Designing a nanobody against YxjI

The starting design is a 112-residue nanobody that lies across strands and neighbouring loops of YxjI, a Lentilactobacillus protein whose sequence here may represent just one domain. Every structure and every effect on binding described here is inferred by computation, and none has been observed in an experiment.

Target sequence: MARKIQINVSELERSHATKVINEFSNNQYLVVGRWGLVTDSYSIYSRSGELLCEIKQATLGTSPRFDIYYLDKLVGTSIINLSLHYSTIYIKGINWLIIGNEVKQNYSIIKKQKRIGTIHSFNTHGDVVRIISTDNINDESIMVAIAAILNHPVTTSQLNISKNPFNHFNPTIS

Starting nanobody: EVQLVESGGGLVQAGGSLRLSCVASGITISNNAMAWYRQPPGNERDWVATIAFKRTVYADSVKGRFTVSRDNAKNTLYLQMNSLEPEDTATYYCWDRWDDIWGQGTLVTVSS

Residues are numbered sequentially along each chain, without an antibody numbering scheme. The binder's CDR2 loop supplies much of the interface. Its Ala52, Phe53 and Arg55 cover the target's Val32, Tyr45, Ser48 and Gly49, while Thr50, Arg55 and Tyr58 make hydrogen bonds. Ala33 of CDR1 rests on the target's Leu30. In CDR3, Trp98 lies against the target's Lys19, Asn27, Leu30 and Arg47, and Arg97 sits between its Glu11 and Lys19. From the framework, Trp47 meets the target's His16, and Asp60 pairs with its Arg34.

1. What happens with A33L/R55E, in CDR1 and CDR2? The pair is predicted to diminish binding relative to the starting design, which remains the running best. In that design, Ala33 touches the target's Leu30, while Arg55 lies along its Val32 and Tyr45 and hydrogen bonds to the backbone of Ser41. The mutant has no reliable pose. Leucine needs more room and glutamate reverses a charge, so either could be responsible.

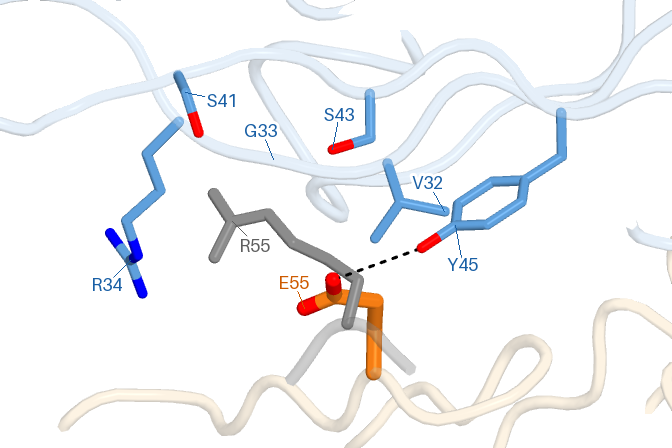
R55E is shown near the target's Val32, Ser41, Ser43 and Tyr45, with the old side chain gray, the new one orange and target residues blue. Dashes in these pictures mark polar contacts in a single prediction; only those that persist from model to model count as bonds in the text.

2. How does R55L fare on its own? It is expected to reduce affinity and is dropped. Again the model cannot place the binder with confidence. Leucine could in principle offer a hydrophobic surface to the target's Val32 and Tyr45, but its side chain cannot donate a hydrogen bond to Ser41. The position probably needs arginine's reach and polar tip as well as its hydrocarbon stem.

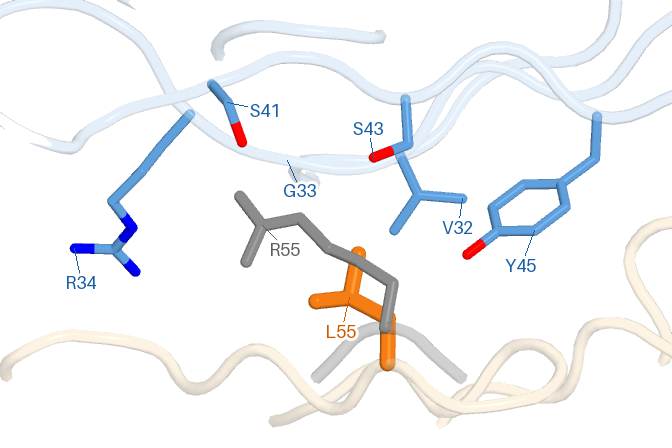
R55L is shown beside the target's Val32, Ser41, Ser43 and Tyr45.

3. What does T50K do in CDR2? Predicted binding stays about level, so Thr50 is kept. Threonine hydrogen bonds to the backbone of the target's Ser15, and lysine also bonds to that residue while reaching Ala17. The binder's Arg55 and Val57 make new contacts with the target's Val32, but Val57 leaves Gly33 and Arg34, and the binder's Tyr58 loses its backbone bond to Arg34. The gains and losses appear to cancel.

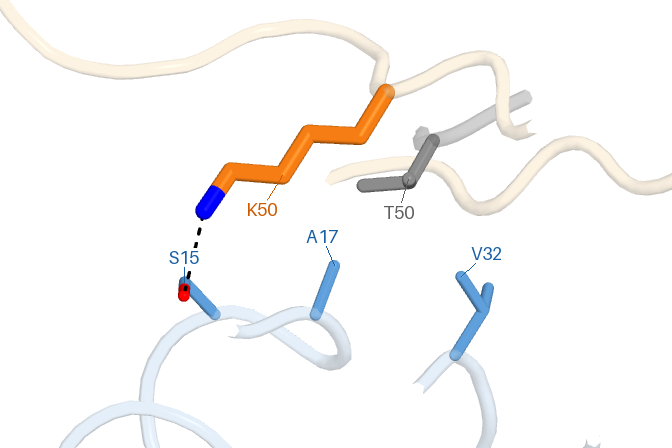
T50K is shown with the target's Ser15, Ala17 and Val32.

4. What about F53M, further along the same loop? Affinity is expected to be much the same, and the mutation is not adopted. Phenylalanine covers the target's Tyr45, Ser48 and Gly49, and methionine retains Tyr45 and Gly49. Among the adjustments around it, the binder's Ala52 trades Val32 for Tyr45, and backbone hydrogen bonds form at the target's Val32 and Asn27 while one is lost at Arg34. An aromatic ring seems dispensable at position 53.

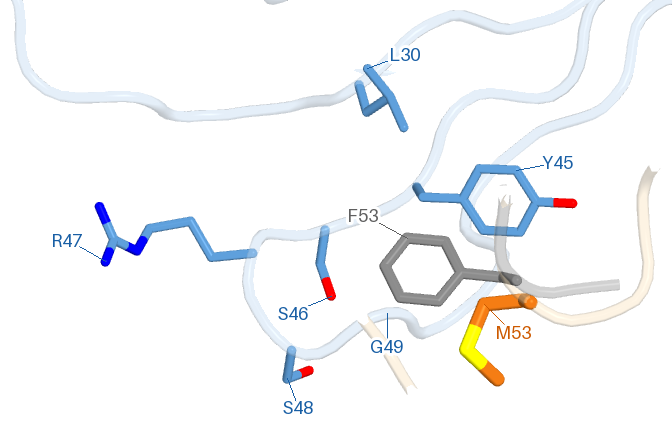
F53M is shown against the target's Tyr45, Ser48 and Gly49.

5. And A52F, next door in CDR2? This variant is expected to be a weaker binder, so alanine stays. Ala52 sets its methyl group against the target's Val32, whereas with phenylalanine no dependable arrangement emerges. A hydrophobic ring suits a valine chemically, so the likely trouble is a lack of space.

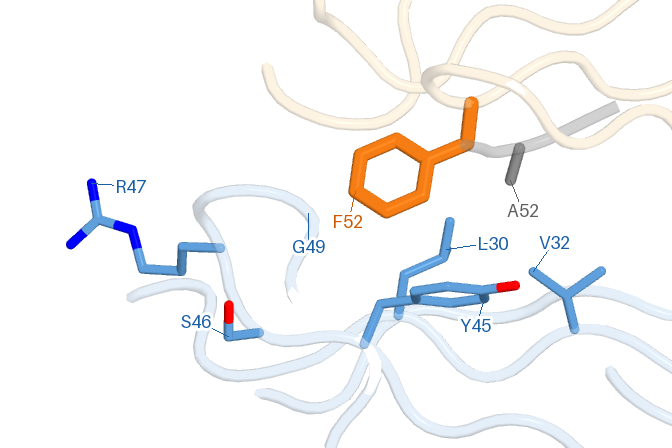
A52F is shown among the target's Leu30, Val32 and Tyr45.

6. How does A33V play out in CDR1? It is predicted to diminish binding and is set aside. Alanine's contact with the target's Leu30 gives way to an uncertain pose. Valine is only modestly larger, but it branches right beside the backbone, which suggests a very close fit. Crowding here could also have contributed in round 1.

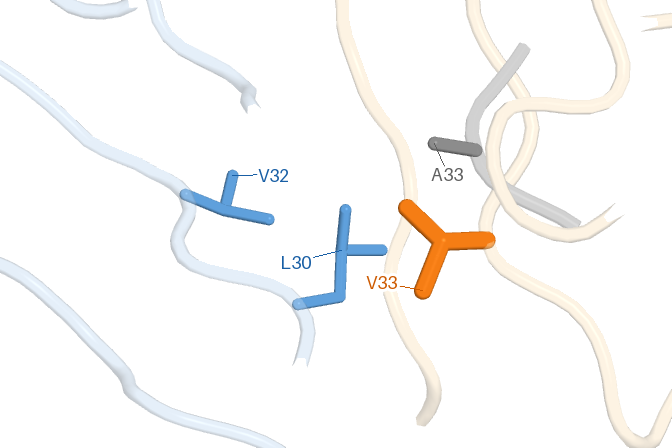
A33V is shown next to the target's Leu30 and Val32.

7. What follows from F53T/R55W, both in CDR2? Affinity is expected to be sharply reduced, and neither mutation is kept. The original side chains flank the target's Tyr45, with Phe53 extending to Ser48 and Gly49, and Arg55 to Val32 and Ser41. The mutant cannot be positioned reliably. Threonine offers less hydrophobic surface, and tryptophan replaces a flexible cation with a rigid ring system, but their effects cannot be separated.

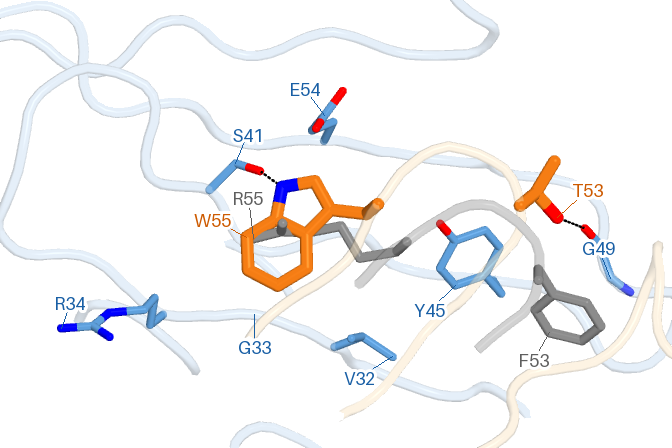
F53T/R55W is shown with the target's Val32, Ser41, Tyr45 and Gly49.

8. Where does A52Y leave the design? It is expected to be a far weaker binder, and the starting design is still the running best. As with phenylalanine, the snug alanine contact with the target's Val32 is replaced by no trustworthy pose. Tyrosine adds a hydroxyl that would need both room and a partner. Together, the aromatic variants point to a cramped site.

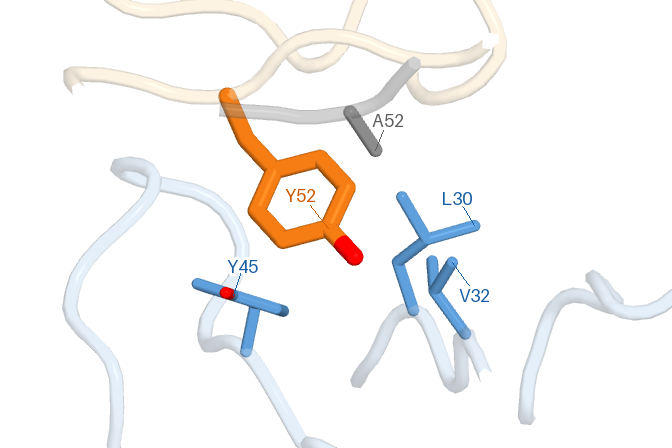
A52Y is shown near the target's Leu30, Val32 and Tyr45.

9. What comes of F53P/R97Y, in CDR2 and CDR3? The pair is predicted to boost binding greatly and becomes the running best. Arg97 forms a salt bridge with the target's Glu11 but sits close to the like charge of Lys19. Tyr97 gives up the bridge, packs against Lys19 and Leu30, and hydrogen bonds to Lys19 through its backbone. Pro53 keeps phenylalanine's contacts with the target's Tyr45 and Gly49, though not Ser48. The binder's Ala52 moves from Val32 to Tyr45, Lys54 joins it as Arg55 lets go, and Thr50 reaches the target's Ala17. Relief of charge repulsion and a stiffer CDR2 are both plausible causes, and this round cannot divide the credit.

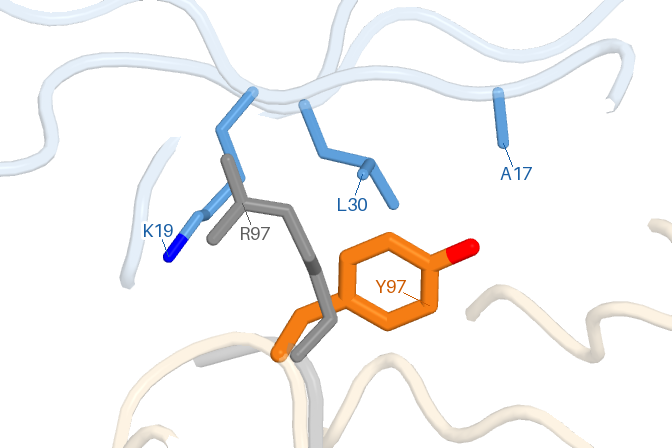
R97Y is shown with the target's Ala17, Lys19 and Leu30, the old binder laid onto the new pose.

10. How does P53L compare with the new running best? A large reduction in affinity is expected, so proline stays. Leucine still touches the target's Tyr45 but loses Gly49, and the binder's Lys54 no longer packs against Tyr45. Arg55 returns to that ring and the binder's Asp100 gains a salt bridge with the target's Lys19, apparently without compensating. Since only position 53 changes, proline clearly matters in this setting, perhaps because its ring holds the loop in shape.

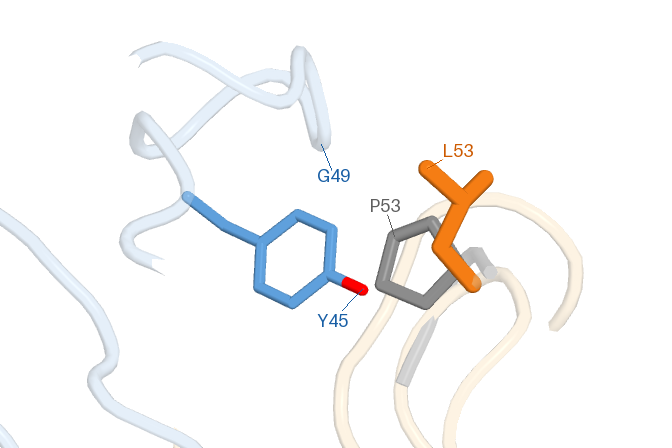
P53L is shown beside the target's Tyr45 and Gly49.

11. What is the effect of Y58T/Y97M, in CDR2 and CDR3? Together they are predicted to diminish binding, and both tyrosines are retained. Position 58 is now marginal, with tyrosine grazing the target's His16 and threonine grazing Arg34. Met97 spreads over the target's Ala17, Thr18, Lys19 and Leu30 but lacks the backbone bond to Lys19. The binder's Asn31 and Tyr37 gain hydrogen bonds, while Thr50, Lys54 and Val57 lose packing. The lost contacts may outweigh the new ones, though neither mutation can be blamed alone.

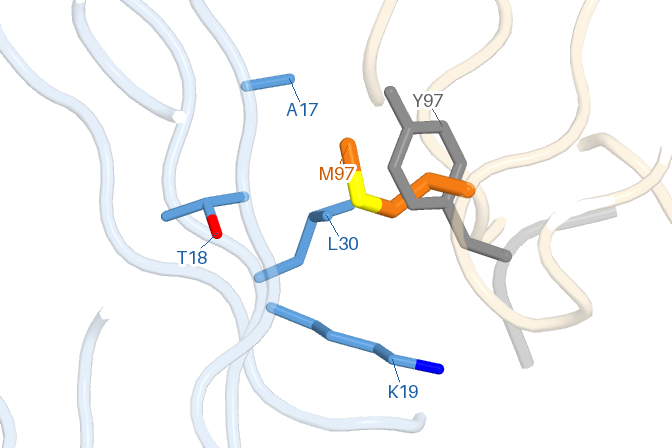
Y97M is shown against the target's Ala17, Thr18, Lys19 and Leu30.

12. What does K54T bring to CDR2? It is expected to enhance affinity and is carried forward, joining Pro53 and Tyr97 in the running best. Lysine packs against the target's Tyr45 and Leu51 and bonds to Tyr45 through its backbone. Threonine gives up Leu51, keeps those Tyr45 interactions, and adds a side-chain hydrogen bond to the same residue. A short side chain probably makes such a bond cheaply, since it has little flexibility to lose.

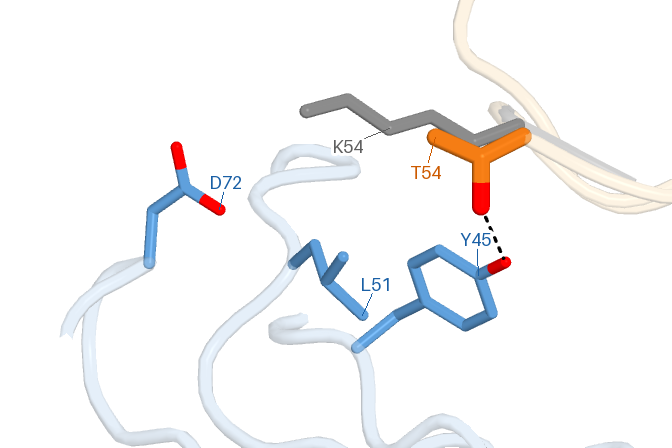
K54T is shown with the target's Tyr45, Leu51 and Asp72.

13. What happens with T54K/Y97G? The result is expected to be a much weaker binder, and it is discarded. Tyr97 lies across the target's Ala17, Lys19 and Leu30, whereas glycine only brushes Lys19. The pose shifts, and the restored Lys54 finds no lasting contact where threonine holds Tyr45. The binder's Thr50 and Val57 also leave the target's Ala17 and His16. Lys54 does engage the target in round 9, with Tyr97 present, so removing the ring probably adds to the cost of undoing round 12.

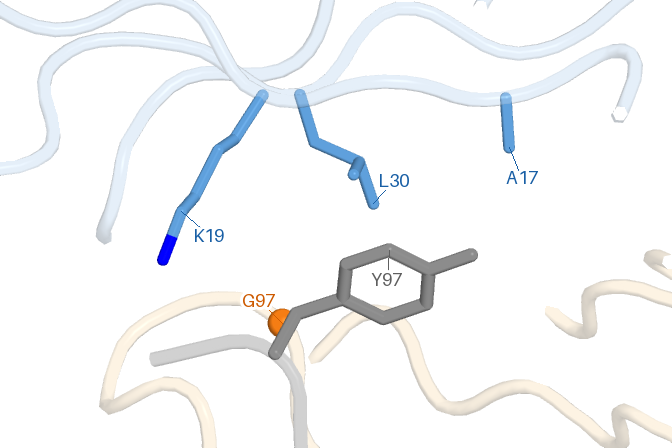
Y97G is shown near the target's Ala17, Lys19 and Leu30.

14. How does T28N/N31H fare in CDR1? No appreciable change in binding is predicted, and the running best stands. Neither threonine nor asparagine at position 28 contacts the target consistently. At position 31, asparagine and histidine alike only skim the target's Ser48 and Gly49. These polar swaps probably matter little because they lie at the rim of the interface.

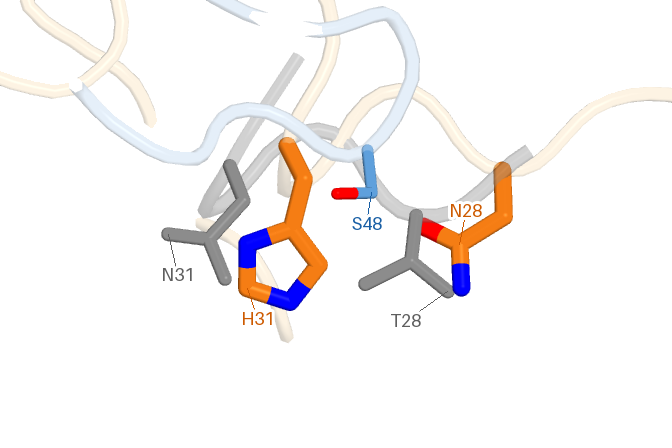
T28N/N31H is shown with the target's Ser48.

15. And R55K, back in CDR2? It is expected to leave affinity about where it is, so arginine is kept. In the running best, Arg55 packs against the target's Val32 and hydrogen bonds to its backbone, as well as to Ser41 and Ser43. Lysine preserves the packing and the serine bonds, loses the Val32 backbone bond, and gains contact with Ser43 and a salt bridge to the target's Glu54. Set beside leucine in round 2, this suggests that a long, positive hydrogen-bond donor is what counts.

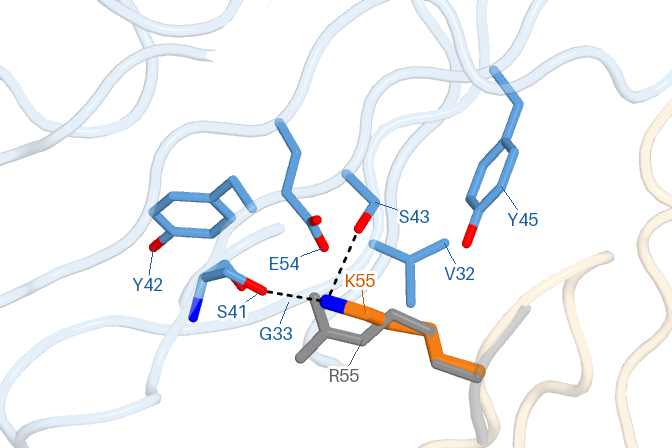
R55K is shown among the target's Val32, Ser41, Ser43 and Glu54.

16. What does T28N/R55K do, pairing CDR1 with CDR2? This variant is expected to be neither a stronger nor a weaker binder, and it is not adopted. Position 28 again has no stable partner. Here Lys55 keeps arginine's hydrogen bonds, including the one to the target's Val32 backbone, but makes no bridge to Glu54, and the binder's Ala52 regains contact with Val32. The salt bridge of round 15 therefore looks incidental.

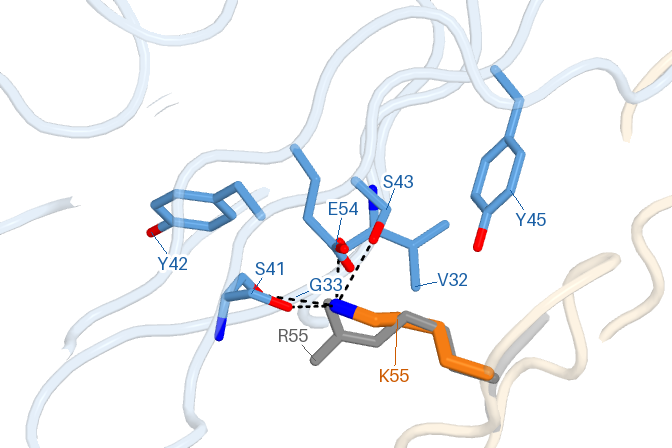
R55K is shown with the target's Val32, Ser41, Ser43 and Tyr45.

The best design overall is the one from round 12, carrying F53P/K54T/R97Y. It is expected to be a far stronger binder than the starting design, and its interface is modelled with confidence.

Final nanobody: EVQLVESGGGLVQAGGSLRLSCVASGITISNNAMAWYRQPPGNERDWVATIAPTRTVYADSVKGRFTVSRDNAKNTLYLQMNSLEPEDTATYYCWDYWDDIWGQGTLVTVSS

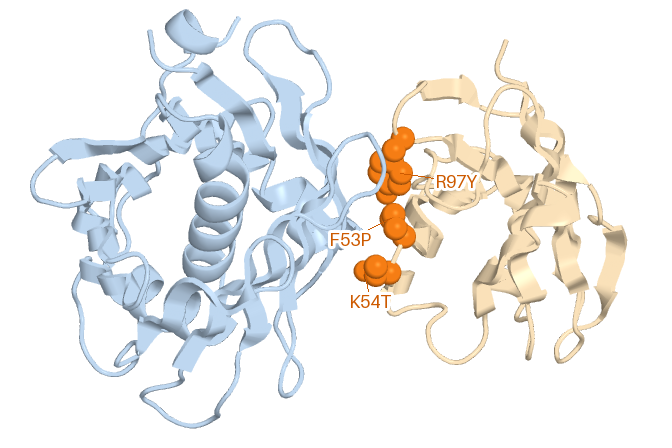
The whole final complex is shown with the target pale blue, the binder pale orange and the side chains that differ from the start as orange spheres.

So what does YxjI want from a binder? The predictions favor a compact CDR2 against the target's Tyr45, with alanine at binder position 52, proline at 53 and threonine at 54. Position 55 calls for arginine or lysine, able to lie along the target's Val32 and donate hydrogen bonds to Ser41 and Ser43. In CDR3, they favor tyrosine at 97, covering the target's Ala17, Lys19 and Leu30, although it was never introduced alone. The binder's Trp98, Trp47 and Asp60 also carry the modelled interface, but were never varied.

The predictions argue against enlarging Ala33, placing aromatic rings at 52, or putting leucine at 53 or 55. More tentatively, they discourage stripping the side chain from 97 or leaving a positive charge there beside the target's Lys19. The swaps tried at binder positions 28, 31 and 50 make little predicted difference.